# Antibody Fv variants against a DUF559 domain-containing protein

Target, a DUF559 domain-containing protein (possibly just one domain of it): MGEVVLATHLRACKIGFEQEYKFHPERKWRADFLIKGSKILIEVEGGIWSGGRHTRGKGYLGDMEKYNSAAMMGFTVLRFSTEQVKSGMALKQIELLIKGK

Starting Fv: VH: EVQLVQSGAEVKKPGESLKISCKGSGYTSTSVFIGWVRQMPGKGLEWMGIILINGGVTRYSPSFQGQVTISADKSITTAYLQWSSLKASDTAMYYCARIYEGIYYDYWGQGTLVTVSS VL: DIVMTQTPLSSPVTLGQPASISCRSSQSVLGDNGRQDLSWLQQRPGQPPRLLIYDASNRFSGVPDRFSGSGAGTDFTLKISRVEAEDVGVYYCMQLNPLPATFGGGTKVEIK

Predicted starting complex, target first:
Amino acid sequence: MGEVVLATHLRACKIGFEQEYKFHPERKWRADFLIKGSKILIEVEGGIWSGGRHTRGKGYLGDMEKYNSAAMMGFTVLRFSTEQVKSGMALKQIELLIKGK
Amino acid sequence: EVQLVQSGAEVKKPGESLKISCKGSGYTSTSVFIGWVRQMPGKGLEWMGIILINGGVTRYSPSFQGQVTISADKSITTAYLQWSSLKASDTAMYYCARIYEGIYYDYWGQGTLVTVSS
Amino acid sequence: DIVMTQTPLSSPVTLGQPASISCRSSQSVLGDNGRQDLSWLQQRPGQPPRLLIYDASNRFSGVPDRFSGSGAGTDFTLKISRVEAEDVGVYYCMQLNPLPATFGGGTKVEIK
């Protein structure tokens, strides 16, 4: 699963993180990762060819509300596919965001 | 089945450059870190740094930062350790080791002996 | 850098008897994800290091069950329940939190 791979990458590089982070005081929304000491949230999603919760309907609209709410609270949300995590692109982008922002 | 195969022993003079390699086989993912470890003659182990093969992200030990370059070629699942100017004190055995799927340094290469003498 | 202190430096053991190796870190190796970032390695004479134990207590694939690891925080132990001739070598603990990773000085296990 892409979450396990990303956790391994973050741990190996000693980028502090929390998993299943609750970013909203009242809603049950959780991000897959928070980068410690920042307002960076990370979501790892299944492959782009899967029939995951982002295909249509209620799950898709719920994600829009979730991500808009995170933005309104001042979070930066990065979303990666499992393939993007496995390719190393996710770690590289996280490094660039932490380093150069 | 999982193997890390390192390039052969090297005999060099001070001031020469060197690039040694560590090639992985027996696994399909390039989402792996390769770490480099030095063992000076008769001494223990010293961590030098790591690289993510397909992403290129590196971390160096402060003792080796600026002294060596760690790089990778993901197309052949290979990591490299490189010196621009060798010193006699670089004489050591150099090992590579793999980090994959939550297990750190699970498989090790056979080692590359580097001898630097005038 | 975290200093890893191993004891004893040398452990001569009669075949079939137990061996116990201690590793102490100058600060906790507990990672953000709740894992103890501590591994045990074996280096047989003339061979590369080999992973025995990861996350303080998890035996790696192919490692005999006579090897066991325990401990948390700053104090860790590797035990060999019955030493065999093939267990001769140097054993290292290795911490992985924080960076740089550091090793203990090694413990030589030998048959007396």
């Amino acid at each position: 699963m892409g979450e396990v791979v990303l956790a391994t990458h973050l741990r190996a590089c000693k980028i502090g993180f929390e998993q299943e982070y609750k970013f909203h005081p009242e809603r049950k929304w959780r991000a897959d990762f928070l980068i410690k000491g920042s307002k960076i949230l990370i979501e790892v999603e299944g492959g782009i060819w899967s029939g995951g919760r982002h295909t249509r309907g209620k799950g898709y609209l719920g994600d829009m509300e979730k991500y808009n709410s995170a933005a309104m609270m001042g979070f930066t949300v990065l979303r990666f596919s499992t393939e993007q995590v496995k390719s190393g692109m996710a770690l590289k982008q996280i490094e660039l965001l932490i380093k150069g922002k | 089945e999982v193997q890390l195969v390192q390039s052969g022993a090297e005999v060099k003079k001070p001031g020469e450059s060197l690039k040694i390699s560590c090639k992985g086989s027996g696994y399909t993912s390039t989402s792996v870190f390769i770490g480099w470890v030095r063992q000076m003659p008769g001494k223990g182990l010293e961590w030098m740094g790591i690289i993510l093969i397909n992403g290129g992200v590196t971390r160096y030990s402060p003792s080796f930062q600026g002294q060596v370059t760690i790089s990778a070629d993901k197309s052949i699942t290979t990591a490299y350790l490189q010196w621009s100017s060798l010193k006699a004190s670089d004489t050591a055995m150099y090992y590579c080791a793999r980090i994959y799927e939550g297990i750190y340094y699970d498989y090790w290469g056979q080692g590359t002996l580097v001898t630097v003498s005038s | 850098d975290i200093v890893m202190t191993q004891t004893p430096l040398s452990s001569p053991v009669t075949l079939g008897q137990p061996a116990s190796i201690s590793c102490r870190s100058s600060q906790s190796v507990l990672g953000d994800n709740g894992r103890q970032d501590l591994s045990w390695l074996q280096q047989r004479p003339g061979q590369p290091p080999r992973l025995l134990i990861y996350d303080a207590s998890n035996r790696f694939s192919g490692v005999p069950d006579r090897f066991s690891g325990s401990g948390a925080g700053t104090d860790f132990t590797l035990k060999i329940s019955r030493v065999e001739a093939e267990d001769v070598g140097v054993y290292y603990c290795m911490q992985l939190n924080p960076l740089p990773a550091t090793f203990g000085g090694g413990t030589k296990v030998e048959i007396k």

The site centers on a target helix carrying T8, H9, R11, A12 and C13, followed by K14 in a loop. K36 and a second stretch, from K86 to E95, also take part. The heavy chain covers H9, A12 and C13 and reaches the second stretch, while the light chain faces the basic residues R11, K14 and K36. Numbering is sequential along each chain and follows no antibody scheme. All structures and changes in binding described here are computed, and none is measured.

1. The first mutant combines light-chain D37Y in CDR-L1 with light-chain P98E in CDR-L3. D37 forms salt bridges with target R11 and K14, while P98 has no lasting target contact. The calculation favors the pair over the start, and both are carried forward. Y37 hydrogen-bonds to R11, E98 forms a salt bridge with K14, and light-chain N33 comes against R11, although some heavy-chain hydrogen bonds to target T8 and K86 disappear. An aromatic side chain may suit the flat guanidinium group of R11, but neither substitution can be credited alone.

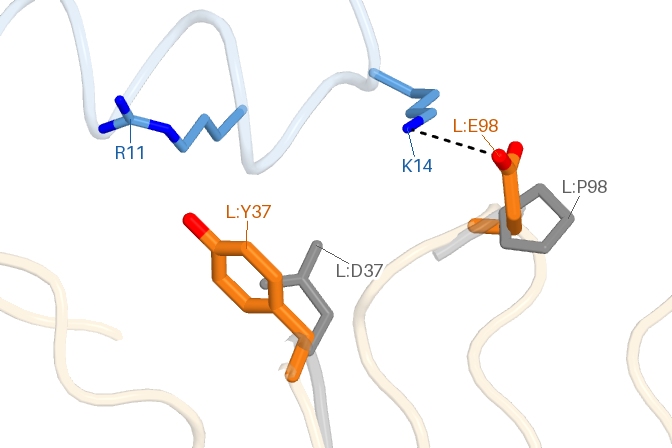
Light-chain D37Y and P98E beside target R11 and K14, with old side chains in gray, new ones in orange and target residues in blue. Here and below, any dashes link polar atoms that lie close in one sampled model; the discussion ignores those that don't recur across predictions.

2. Heavy-chain V57I in CDR-H2 is paired with the light-chain reversion Y37D. V57 rests against target L91 and K92, and Y37 hydrogen-bonds to target R11. This mutant is disfavored relative to the best design so far and is dropped. I57 touches the same residues as valine. D37 regains its salt bridge with R11 and the heavy-chain hydrogen bonds return, but light-chain N33 loses R11 and light-chain E98 loses its bridge to target K14. The result fits a preference for tyrosine over aspartate, though the larger isoleucine could also be responsible.

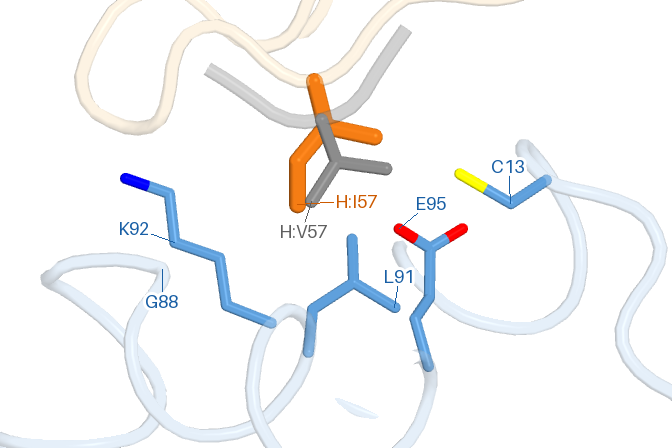
Heavy-chain V57I with target L91, K92 and nearby residues.

3. Heavy-chain F33V in CDR-H1 comes with light-chain N33R in CDR-L1. The phenylalanine spans target H9, A12 and C13, and the asparagine lies against target R11. The calculation disfavors the combination, so neither is kept. Valine reaches only A12, the new arginine hydrogen-bonds to target Q19 and leaves R11, and light-chain D32 loses its salt bridge with target K36. Reduced coverage of the helix and added positive charge near R11 are both plausible costs.

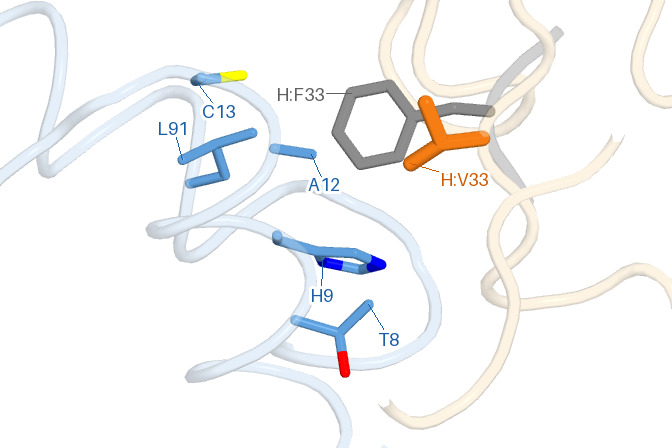
Heavy-chain F33V with target residues including H9, A12 and C13.

4. Light-chain N33D is made alone, replacing the neutral amide that lies against target R11. It is favored and joins the best design so far. Aspartate keeps the contact and adds a salt bridge with R11, while light-chain E98 loses its bridge to target K14. Because the old and new side chains are nearly the same size, the predicted gain probably comes from bringing negative charge to a basic patch.

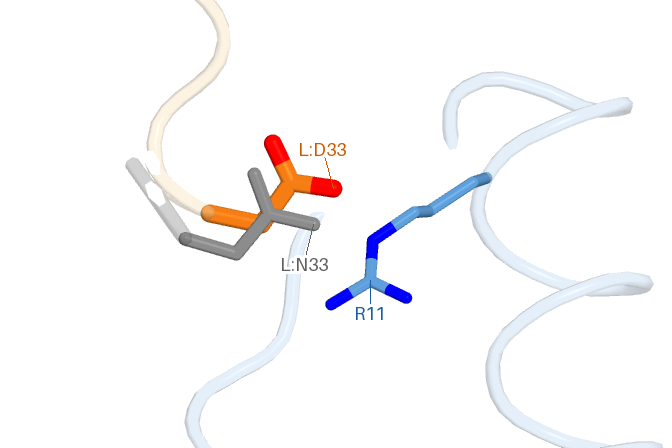
Light-chain N33D next to target R11.

5. Heavy-chain I50F changes a CDR-H2 residue that only grazes target A12. The calculation favors phenylalanine, which is retained. The ring sits against both A12 and C13. Backbone hydrogen bonds also appear from heavy-chain G55 to target S87 and K92 and from heavy-chain E101 to target R11, while some contacts elsewhere lapse. The small side chains of A12 and C13 likely leave room that the ring fills better than isoleucine.

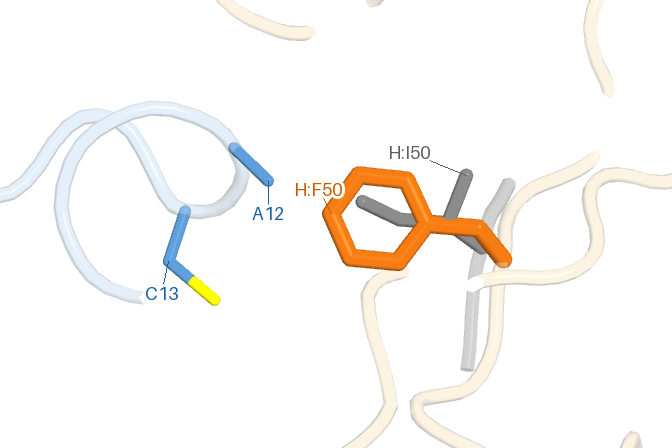
Heavy-chain I50F with target A12 and C13.

6. Light-chain E98D shortens an acidic side chain that now makes only marginal contact with target K14. The calculation is indifferent, and E98 stays. Aspartate is just as loosely engaged with K14, which suggests that the reach of this acid matters little.

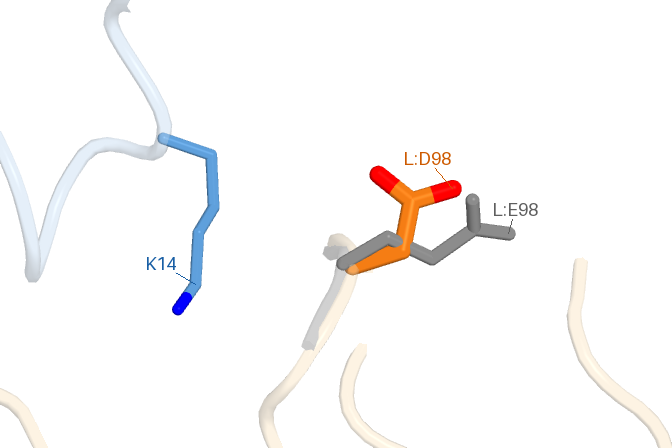
Light-chain E98D near target K14.

7. Heavy-chain L52I swaps the CDR-H2 leucine resting against target H9 for its isomer. The mutant is disfavored, so leucine remains. Isoleucine still contacts H9, heavy-chain F33 gains contact with target T8, and light-chain Y37 no longer lies against target R11. Branching closer to the backbone may fit this spot less well, although the contacts give no clear explanation.

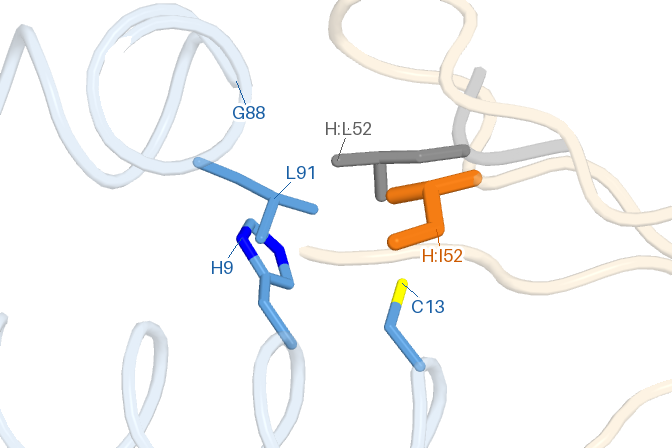
Heavy-chain L52I among target H9, C13, G88 and L91.

8. Heavy-chain E101Y alters a CDR-H3 residue whose backbone hydrogen-bonds to target R11. It is neither favored nor disfavored, and is not adopted. Tyrosine loses that bond and only brushes target V5 and T8. Heavy-chain Y104 gains contact with target A12, while light-chain Y37 comes away from R11. These gains and losses may cancel.

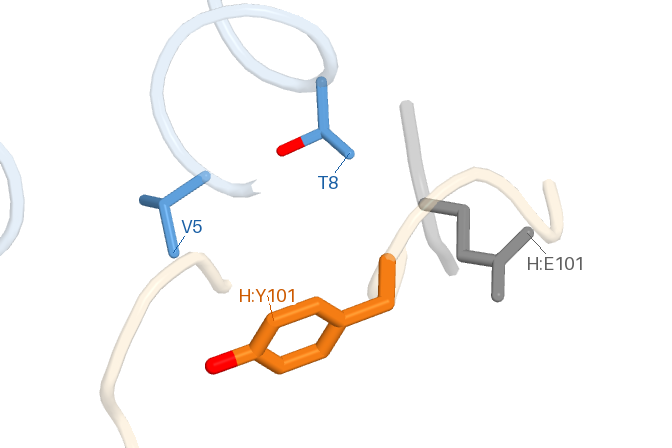
Heavy-chain E101Y with target V5 and T8.

9. Light-chain L99Y replaces a CDR-L3 leucine that lies against target C13 and K14. The calculation disfavors it, leaving the best design so far unchanged. Tyrosine keeps those contacts, extends to target A12 and hydrogen-bonds to its backbone. However, heavy-chain F50 loses A12 and heavy-chain S31 loses its hydrogen bond to target H9. The tyrosine may be competing for space that F50 already uses, so its added contacts come at a neighbor's expense.

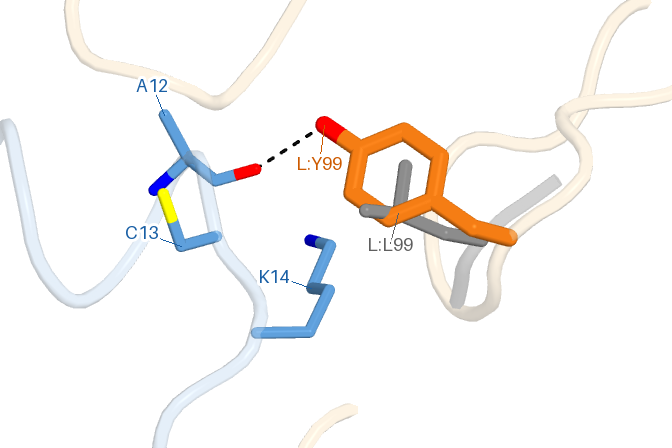
Light-chain L99Y beside target A12, C13 and K14.

10. Light-chain E98A removes the carboxylate that skirts target K14. Predicted binding is essentially unchanged, and E98 is kept. Alanine likewise hardly meets K14. Together with the aspartate mutant, this suggests that the current design needs no charge here, even though E98 forms a salt bridge when first introduced.

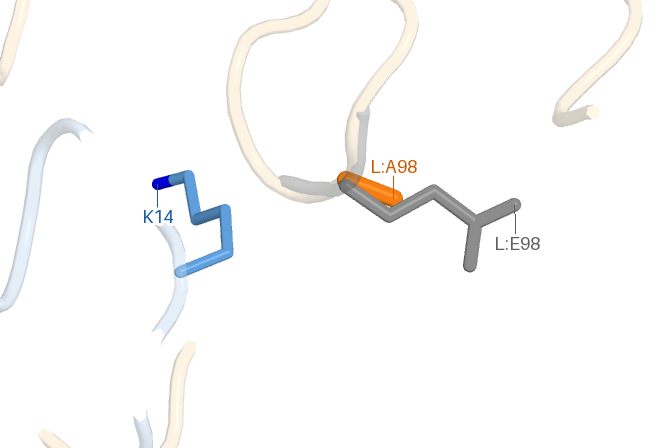
Light-chain E98A near target K14.

11. Heavy-chain I103F puts a ring in place of the CDR-H3 isoleucine that leans on target R11. This mutant is strongly disfavored and is set aside. Phenylalanine still contacts R11, but light-chain Y37 no longer rests there. The same loss occurs in mutant 8 without a net penalty, so it does not explain the size of the effect. The rigid ring may crowd the loops around R11.

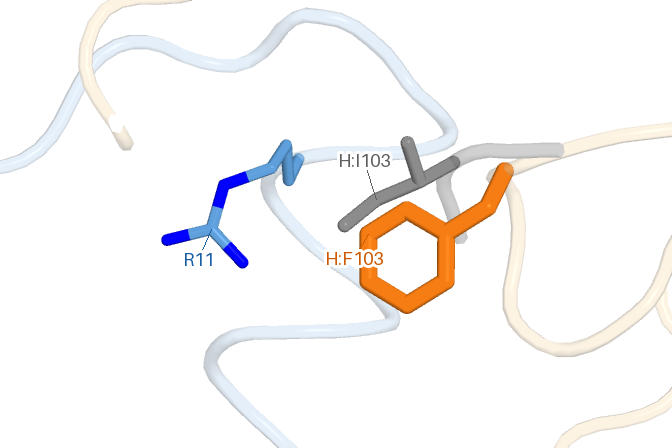
Heavy-chain I103F next to target R11.

12. Heavy-chain I99L changes a CDR-H3 residue with no persistent target contact. Leucine is favored by the calculation and is carried forward. It reaches target A12, although heavy-chain S31 loses its hydrogen bond to target H9 and light-chain D33 loses its salt bridge with target R11. Moving the branch point outward likely improves the nonpolar fit around A12 enough to outweigh those losses.

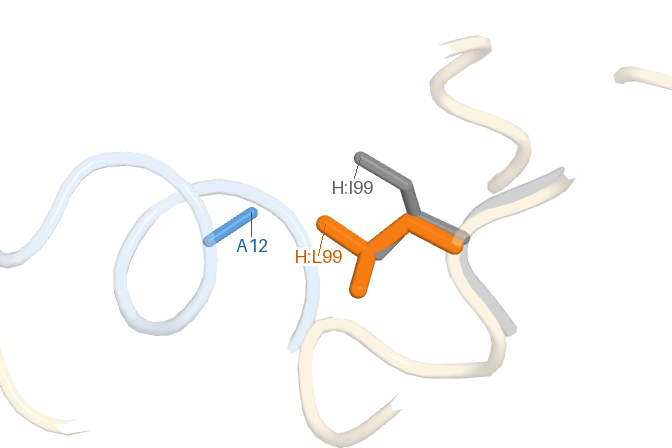
Heavy-chain I99L with target A12.

13. Light-chain L96Q changes a CDR-L3 residue that hydrogen-bonds to target K14 through its backbone. The mutant comes out level with the best design so far, which keeps leucine. Glutamine makes the same bond, presumably because a backbone interaction depends little on the side chain.

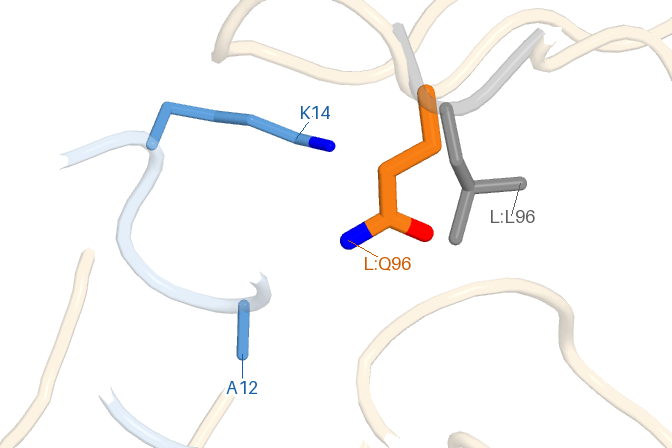
Light-chain L96Q with target A12 and K14.

14. Light-chain Y37W enlarges the aromatic side chain that now rests against target R11. The calculation shows no preference, and tyrosine stays. Tryptophan also lies against R11, suggesting that an aromatic surface matters more here than the tyrosine hydroxyl.

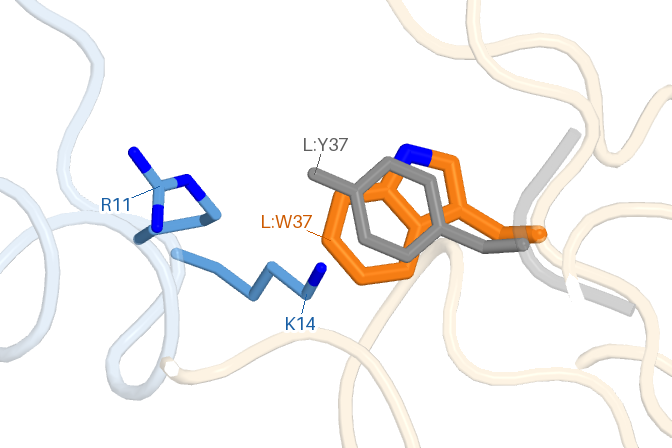
Light-chain Y37W beside target R11 and K14.

15. Heavy-chain G55Y adds a side chain to a CDR-H2 position whose backbone hydrogen-bonds to target K92 and to the backbone of target S87. The substitution is disfavored, and glycine is retained. Tyrosine spreads over target S87, G88, M89 and K92, but the backbone bonds are gone. Glycine probably allows a close approach or loop shape that is worth more than the added surface contact.

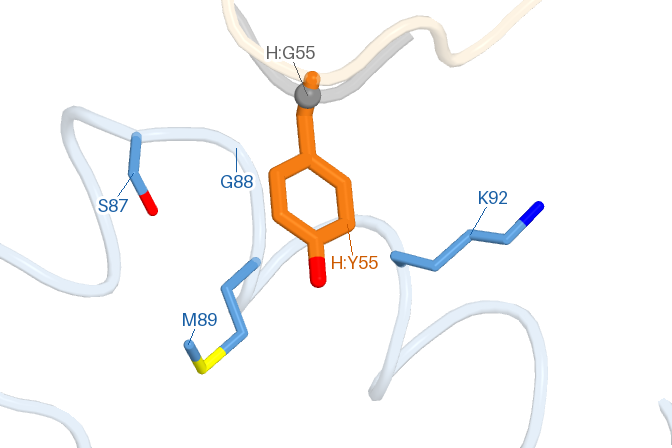
Heavy-chain G55Y with target S87, G88, M89 and K92.

The best design overall is mutant 12, which carries heavy-chain I50F and I99L with light-chain N33D, D37Y and P98E. The calculation strongly favors it over the start, and its interface is predicted with confidence.

Final Fv: VH: EVQLVQSGAEVKKPGESLKISCKGSGYTSTSVFIGWVRQMPGKGLEWMGFILINGGVTRYSPSFQGQVTISADKSITTAYLQWSSLKASDTAMYYCARLYEGIYYDYWGQGTLVTVSS VL: DIVMTQTPLSSPVTLGQPASISCRSSQSVLGDDGRQYLSWLQQRPGQPPRLLIYDASNRFSGVPDRFSGSGAGTDFTLKISRVEAEDVGVYYCMQLNELPATFGGGTKVEIK

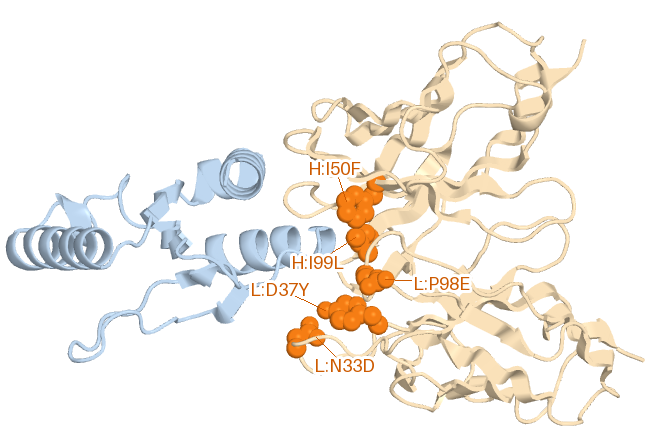
The final complex, with the target in pale blue, the Fv in pale orange and side chains that differ from the start as orange spheres.

Against this target, the predictions favor close nonpolar coverage of H9, A12 and C13. Heavy-chain F33 and F50 supply rings, while heavy-chain L52, heavy-chain L99 and light-chain L99 complete the surface. Shape matters, since leucine is favored over isoleucine at both heavy-chain 52 and 99.

Around target R11, the favored designs have an aromatic residue at light-chain 37, aspartate at light-chain 33 and isoleucine at heavy-chain 103, though the aspartate's salt bridge does not persist in the final model. Along target S87 to K92, glycine at heavy-chain 55 is favored, apparently for its backbone hydrogen bonds. Salt bridges from heavy-chain R59 to target E95 and from light-chain D32 to target K36 are also present, but no substitution tests them directly. Light-chain 96 and 98 and heavy-chain 101 tolerate the alternatives tried in later mutants.

The predictions argue against rings at heavy-chain 55, light-chain 99 and especially heavy-chain 103, and against shrinking heavy-chain F33 while placing arginine at light-chain 33. Added bulk appears to be favored where it fills unused space, and disfavored where it displaces a neighbor or a close backbone contact.